The starting design is a 63-residue minibinder that lays its first helix across a TerD domain-containing protein from Caudoviricetes.

Target sequence: MSLNLEKGSSLPMVKEDGKTPLKRVRVELSWNPNTNSSSHDFDLDVLGAVCKNENLQAVSASEVAYWGQKQTKAINVSPDNQTGIGDGVDEFLDINLENVSSDGDRIPVLVYIYNARARNQSFAQVDGASVVLRDLDSGKTIGSCNISEKGSSTDESLLVGVFEKQADGTFIYNQVNEFYDKSFQEWVGVFTN

Starting binder: NAEEDEREMRALDNLITQLMLYRYDNGLPVSMEDAKTPEAIEVLTAYFAAKAREAELQEKARQ

At one end of that helix, Glu6 and Arg10 form salt bridges with target Arg119 and Asp43. In the middle, binder Thr17, Met20 and Leu21 cover a largely nonpolar target patch of Ala61, Val64, Tyr66, Phe184 and Val188. Farther along, binder Tyr24 and Asp25 hydrogen-bond to the target's backbone. All structures and binding outcomes here are computed, with no experiment behind them. Each candidate is made from the baseline, the best design so far, and compared with it.

## Candidate 1

Is this binder improved by Glu6Ser and Leu21Arg? It appears not; predicted binding worsens sharply, and no reliable pose emerges. Serine cannot keep the salt bridge to target Arg119, and arginine brings charge to where leucine touched target Ala61, Val64 and Tyr66. Either could be responsible.

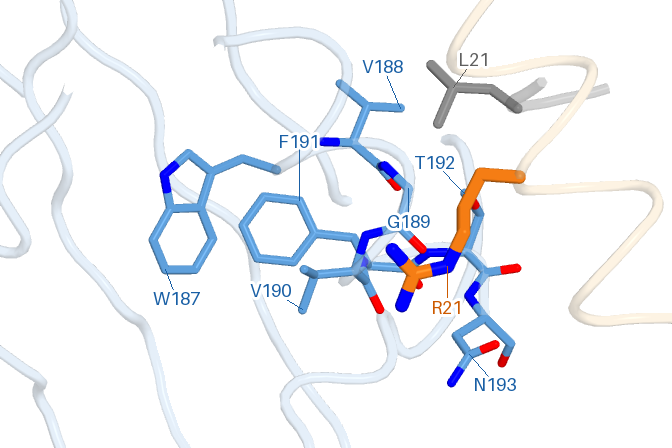
Leu21Arg laid onto the earlier pose near target Trp187 to Asn193, with the old side chain gray, the new one orange and target residues blue. Dashes in these pictures mark polar contacts in a single prediction; a bond that most other predictions lack is treated as absent in the text.

## Candidate 2

Are Arg10His and Tyr24His an improvement or a regression? A large predicted regression, with the binder's placement uncertain. Histidine is shorter and mostly neutral, so it probably replaces neither arginine's salt bridge to target Asp43 nor tyrosine's reach to the backbone of target Ala58.

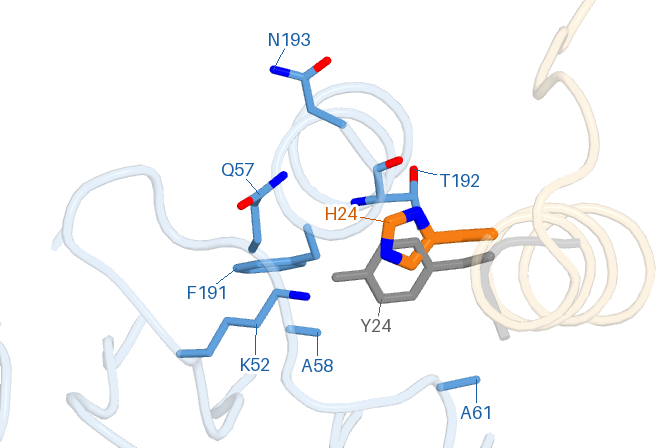
Tyr24His near target Ala58, Ala61 and Thr192.

## Candidate 3

Is binding gained or reduced with Asn14Thr? Reduced, by prediction, and no dependable pose is found. Asparagine hydrogen-bonds to target Tyr66 and rests against Trp67; the shorter, branched threonine may fit that spot poorly.

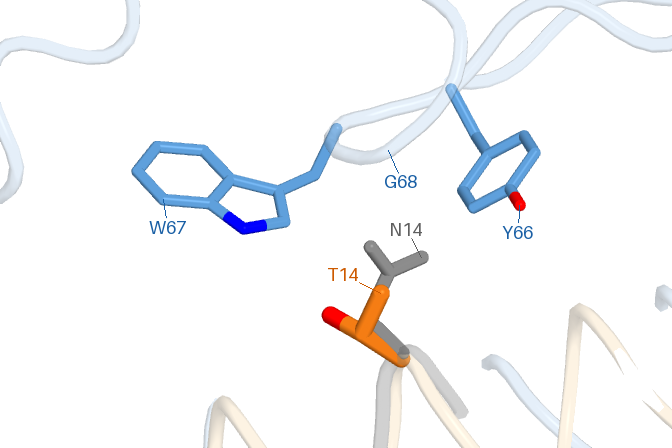
Asn14Thr beside target Tyr66, Trp67 and Gly68.

## Candidate 4

Would Leu21Met and Glu42Ala make binding worse or better? Much better, in the model. Methionine touches the same target residues as leucine (Ala61, Val64 and Tyr66), and position 42, in the second helix, has no lasting contact before or after. Binder Asp13, Lys51 and Glu54 gain hydrogen bonds to target Gln185, while Asn14 loses its bond to target Tyr66. The new bonds may explain the gain, but neither edit can be singled out. Both enter the baseline.

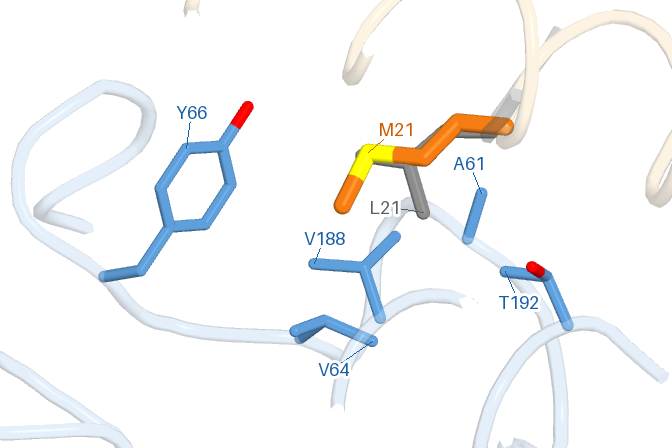
Leu21Met against target Ala61, Val64 and Tyr66.

## Candidate 5

What is the verdict on Met20Trp and Tyr24Phe? Detrimental to predicted binding. Tryptophan trades methionine's packing on target Val188 for a hydrogen bond to Thr192. Phenylalanine, lacking a hydroxyl, loses the bond to target Ala58's backbone. Both losses may count.

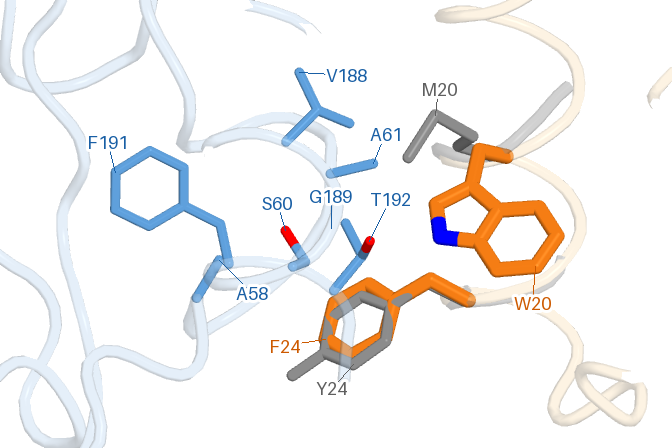
Met20Trp and Tyr24Phe near target Ala58, Val188 and Thr192.

## Candidate 6

Does Val30Lys improve the binder? It appears so; predicted binding strengthens. Valine, in the binder's loop, had no consistent contact. Lysine lies against Asn193, the target's last residue, and hydrogen-bonds to it, so its length and polar tip seem to add an anchor. Lys30 joins the baseline.

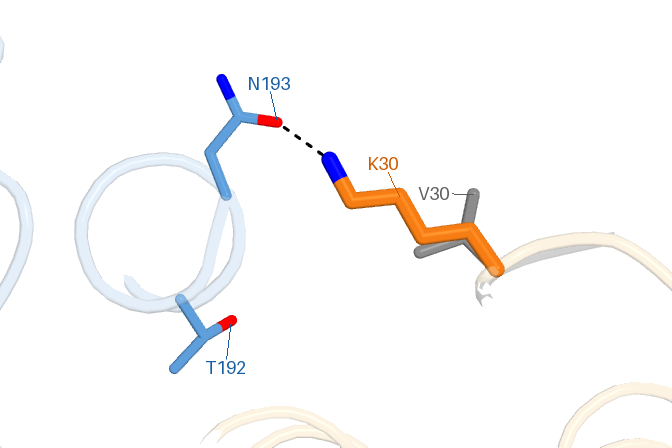
Val30Lys beside target Thr192 and Asn193.

## Candidate 7

Do Ile16Ala and Tyr24Phe bring an improvement or a regression? A predicted regression. Alanine hardly reaches target Gln185, which isoleucine leaned on, and binder Lys51 and Glu54 lose their bonds to that glutamine. Phenylalanine keeps most of tyrosine's packing but again lacks the bond to target Ala58. The two effects cannot be separated.

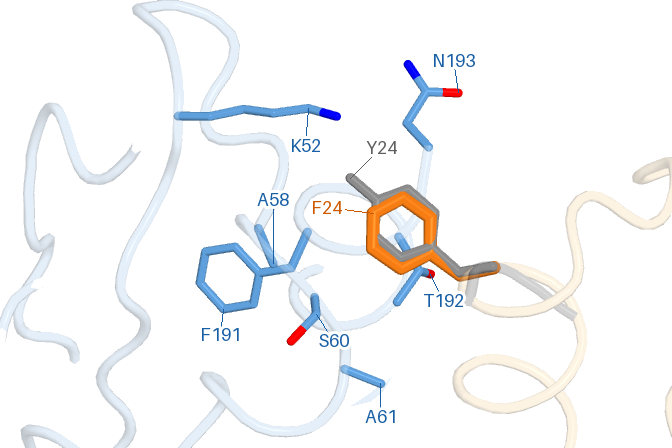
Tyr24Phe among target Ala58, Ser60 and Thr192.

## Candidate 8

Does Lys30Tyr gain or reduce binding? It greatly reduces predicted binding. Tyrosine bonds to the backbone of target Thr192 but gives up lysine's contacts with Asn193. A rigid, neutral ring seems a poor substitute for a flexible, charged chain here.

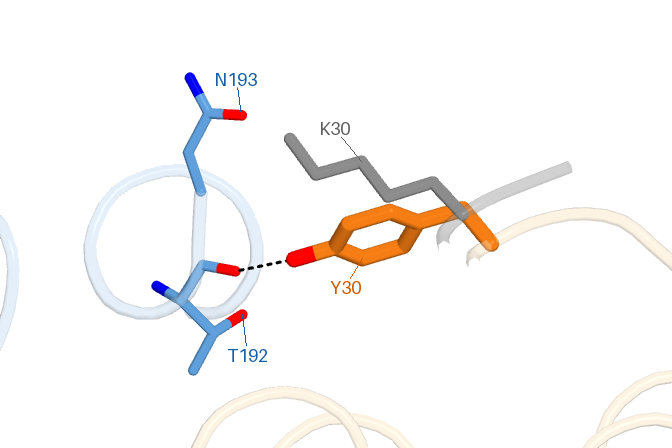
Lys30Tyr beside target Thr192 and Asn193.

## Candidate 9

Would Asn14Phe and Arg23Ser leave the binder worse or better? Worse, as modelled. Phenylalanine extends the packing from target Trp67 to Gly68, while serine loses arginine's faint touch on target Thr192. Binder Lys30 also shifts its bond from target Asn193 to the backbone of Thr192, which may outweigh the added packing.

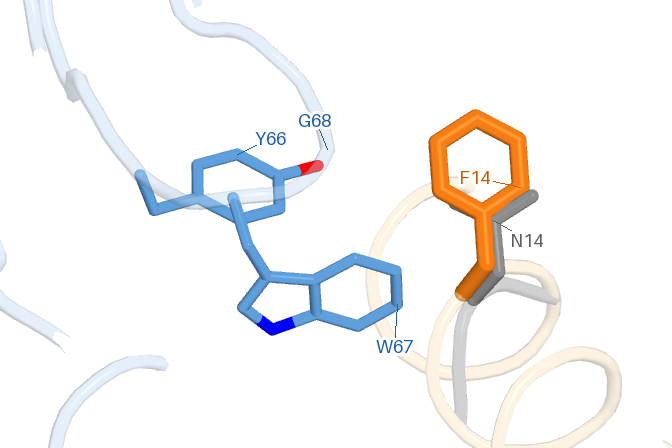
Asn14Phe near target Trp67 and Gly68.

## Candidate 10

And the verdict on Met20Arg with Lys30Leu? Strongly detrimental in the prediction. Arginine still touches target Val188 and adds bonds to Gln185, but binder Lys51 and Glu54 lose theirs, perhaps displaced. Leucine cannot keep lysine's hydrogen bond to target Asn193 and makes no stable contact.

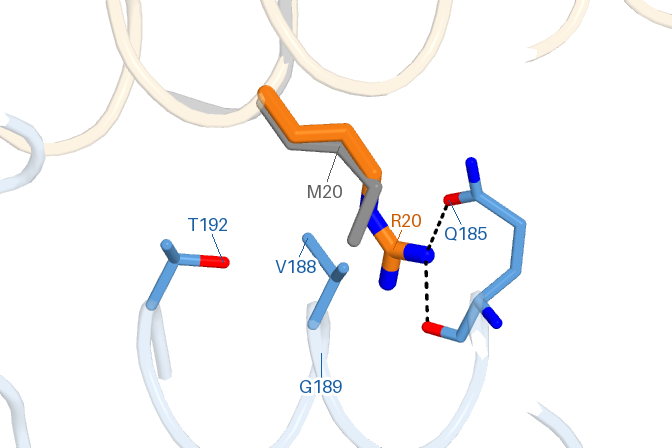
Met20Arg near target Gln185 and Val188.

## Candidate 11

Is the binder improved by Thr17Trp and Met20Asn? It appears not; predicted binding falls steeply, with no trustworthy pose. Tryptophan is probably too large for threonine's place against target Tyr66, Phe184 and Val188, and asparagine offers Val188 less nonpolar surface than methionine.

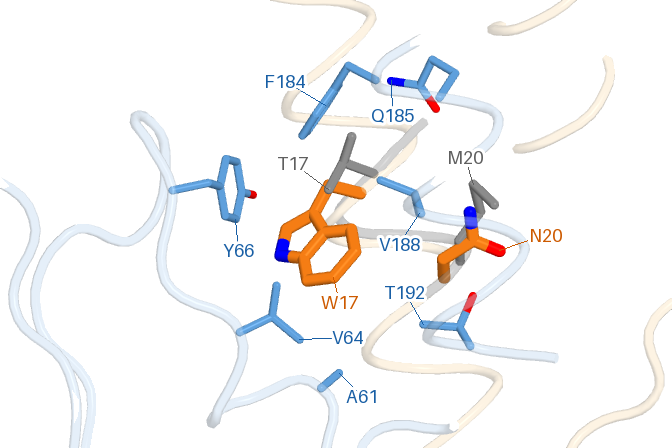
Thr17Trp and Met20Asn near target Tyr66, Phe184 and Val188.

## Candidate 12

Is the variant with Gln18Lys and Met20Arg an improvement or a regression? A major predicted regression. Lysine reaches the backbone of target Gly68, where glutamine had no regular contact. Arginine keeps the contact with target Val188 and bonds to Gln185's backbone, but binder Lys51 again loses Gln185, and Thr17 leaves target Phe184. The new bonds apparently do not compensate.

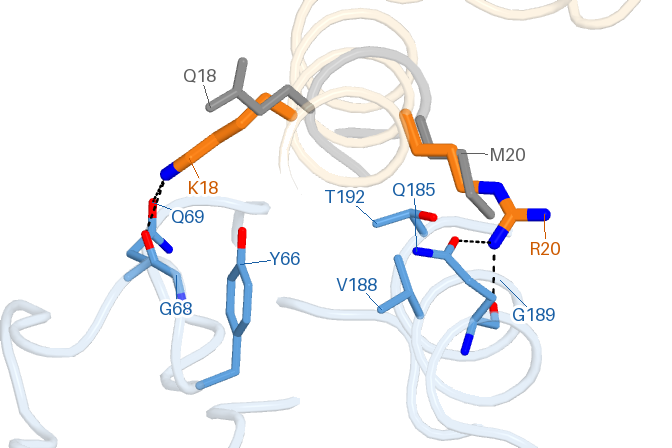
Gln18Lys and Met20Arg near target Gly68, Gln185 and Val188.

## Candidate 13

Is binding gained or reduced with Thr17Val and Met20Asn? The model has it reduced. Valine keeps threonine's contacts with target Tyr66, Phe184 and Val188. Asparagine leaves target Val188 and bonds to Thr192, as tryptophan did, making position 20 the likelier cause.

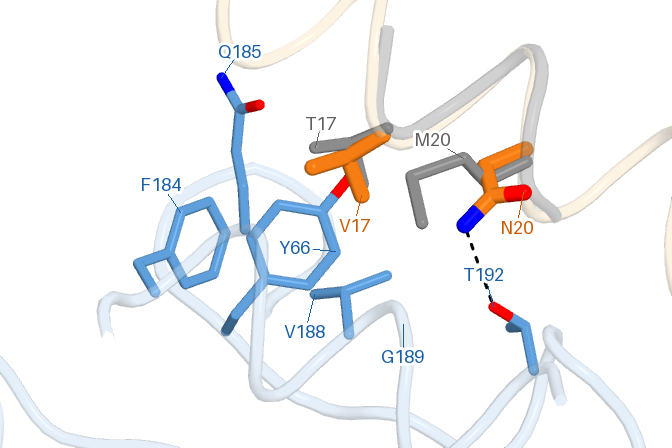
Thr17Val and Met20Asn near target Tyr66, Val188 and Thr192.

## Candidate 14

Would Thr17Val and Met21Leu make binding worse or better? Better, by prediction. Valine swaps threonine's hydroxyl for a methyl, which plausibly suits the same target partners, Tyr66, Phe184 and Val188. Leucine keeps target Ala61 and Val64 but not Tyr66. Binder Asn14 and Arg23 gain bonds to target Tyr66 and Thr192, respectively. The pair shares the credit and enters the baseline.

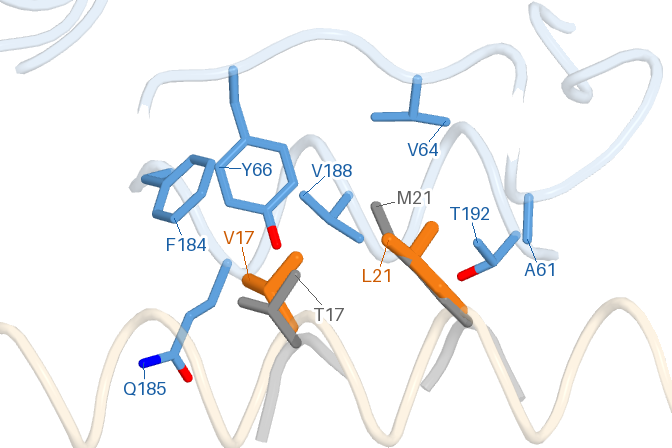
Thr17Val and Met21Leu near target Ala61, Val64, Tyr66 and Phe184.

## Candidate 15

What is the verdict on Arg10Lys and Lys51Arg? Neutral for predicted binding, so the baseline stays. Lys10 loses the salt bridges to target Asp43 and Asp45, though it still touches Trp67 and forms a backbone hydrogen bond with Tyr114. Arg51 only grazes target Gln185, to which lysine bonded. Both charges are preserved, but the contacts do not explain why these losses cost so little.

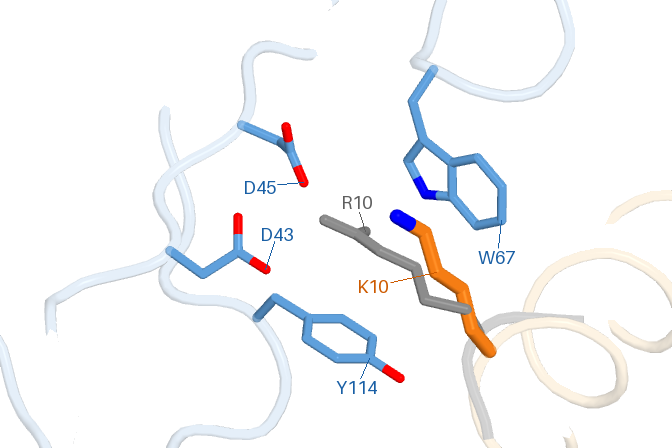
Arg10Lys near target Asp43, Asp45, Trp67 and Tyr114.

## Candidate 16

Does Lys30Val improve the binder? It appears not; predicted binding drops heavily. Valine merely brushes target Thr192 and loses the bond to Asn193, while binder Asp13 and Ile16 lose contacts with target Gln185. This single reversal supports lysine's role as an anchor.

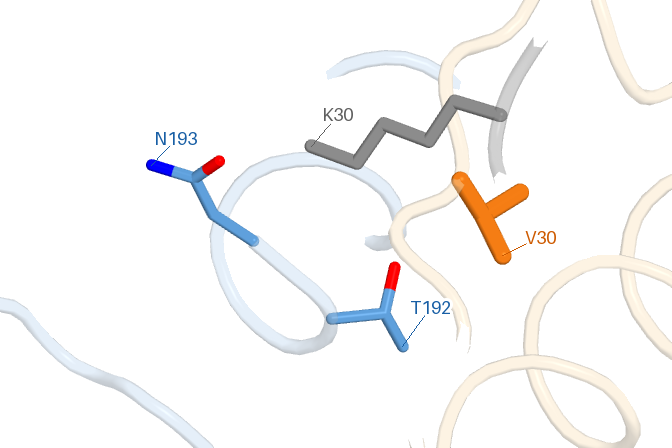
Lys30Val beside target Thr192 and Asn193.

## Candidate 17

Are Glu6Pro and Tyr24Ile an improvement or a regression? A large computed regression. Proline loses the salt bridge to target Arg119 and may distort the helix. Isoleucine touches target Ala61 and Thr192, but gives up the packing on Ala58 and Ser60 and the backbone bond to Ala58.

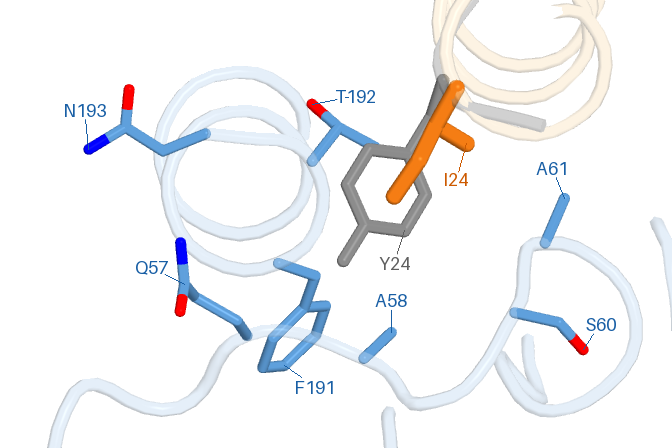
Tyr24Ile near target Ala58, Ala61 and Thr192.

## What the target wants

The best design is candidate 14, which differs from the start by Thr17Val, Val30Lys and Glu42Ala. Its predicted binding is far better than the start's, and its modelled interface is confident.

Final binder: NAEEDEREMRALDNLIVQLMLYRYDNGLPKSMEDAKTPEAIAVLTAYFAAKAREAELQEKARQ

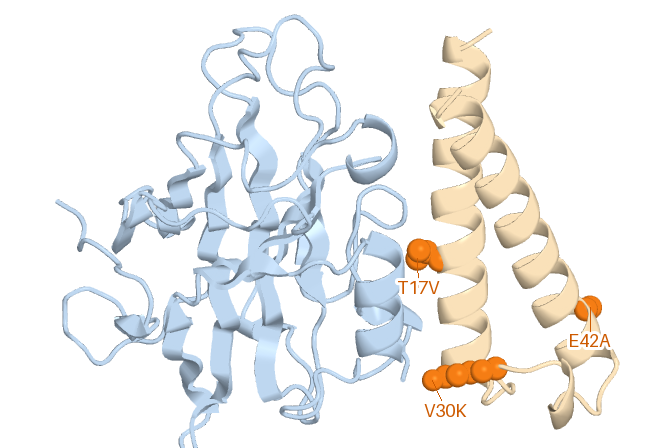
The final complex, with the target pale blue, the binder pale orange and side chains that differ from the start as orange spheres.

The predictions favor a nonpolar center on the binder's first helix: compact valine at 17 against target Tyr66, Phe184 and Val188, methionine at 20 on Val188, and leucine or methionine at 21 on Ala61 and Val64.

Around it, they favor polar anchors. The clearest is binder Lys30 reaching target Asn193. Binder Tyr24 bonds to target Ala58's backbone, Asn14 to target Tyr66, and Arg23 to target Thr192, while binder Asp13, Ile16, Lys51 and Glu54 surround target Gln185. Binder Glu6 and Arg10 meet opposite charges, though Arg10Lys is tolerated alongside Lys51Arg.

Single edits argue against valine or tyrosine at binder position 30 and threonine at 14. Paired edits, less decisively, argue against great bulk at 17, charge at 21, and replacing Glu6, Met20 or Tyr24. Extra hydrogen bonds alone do not make a better predicted binder, especially when they come at the cost of existing packing or anchors.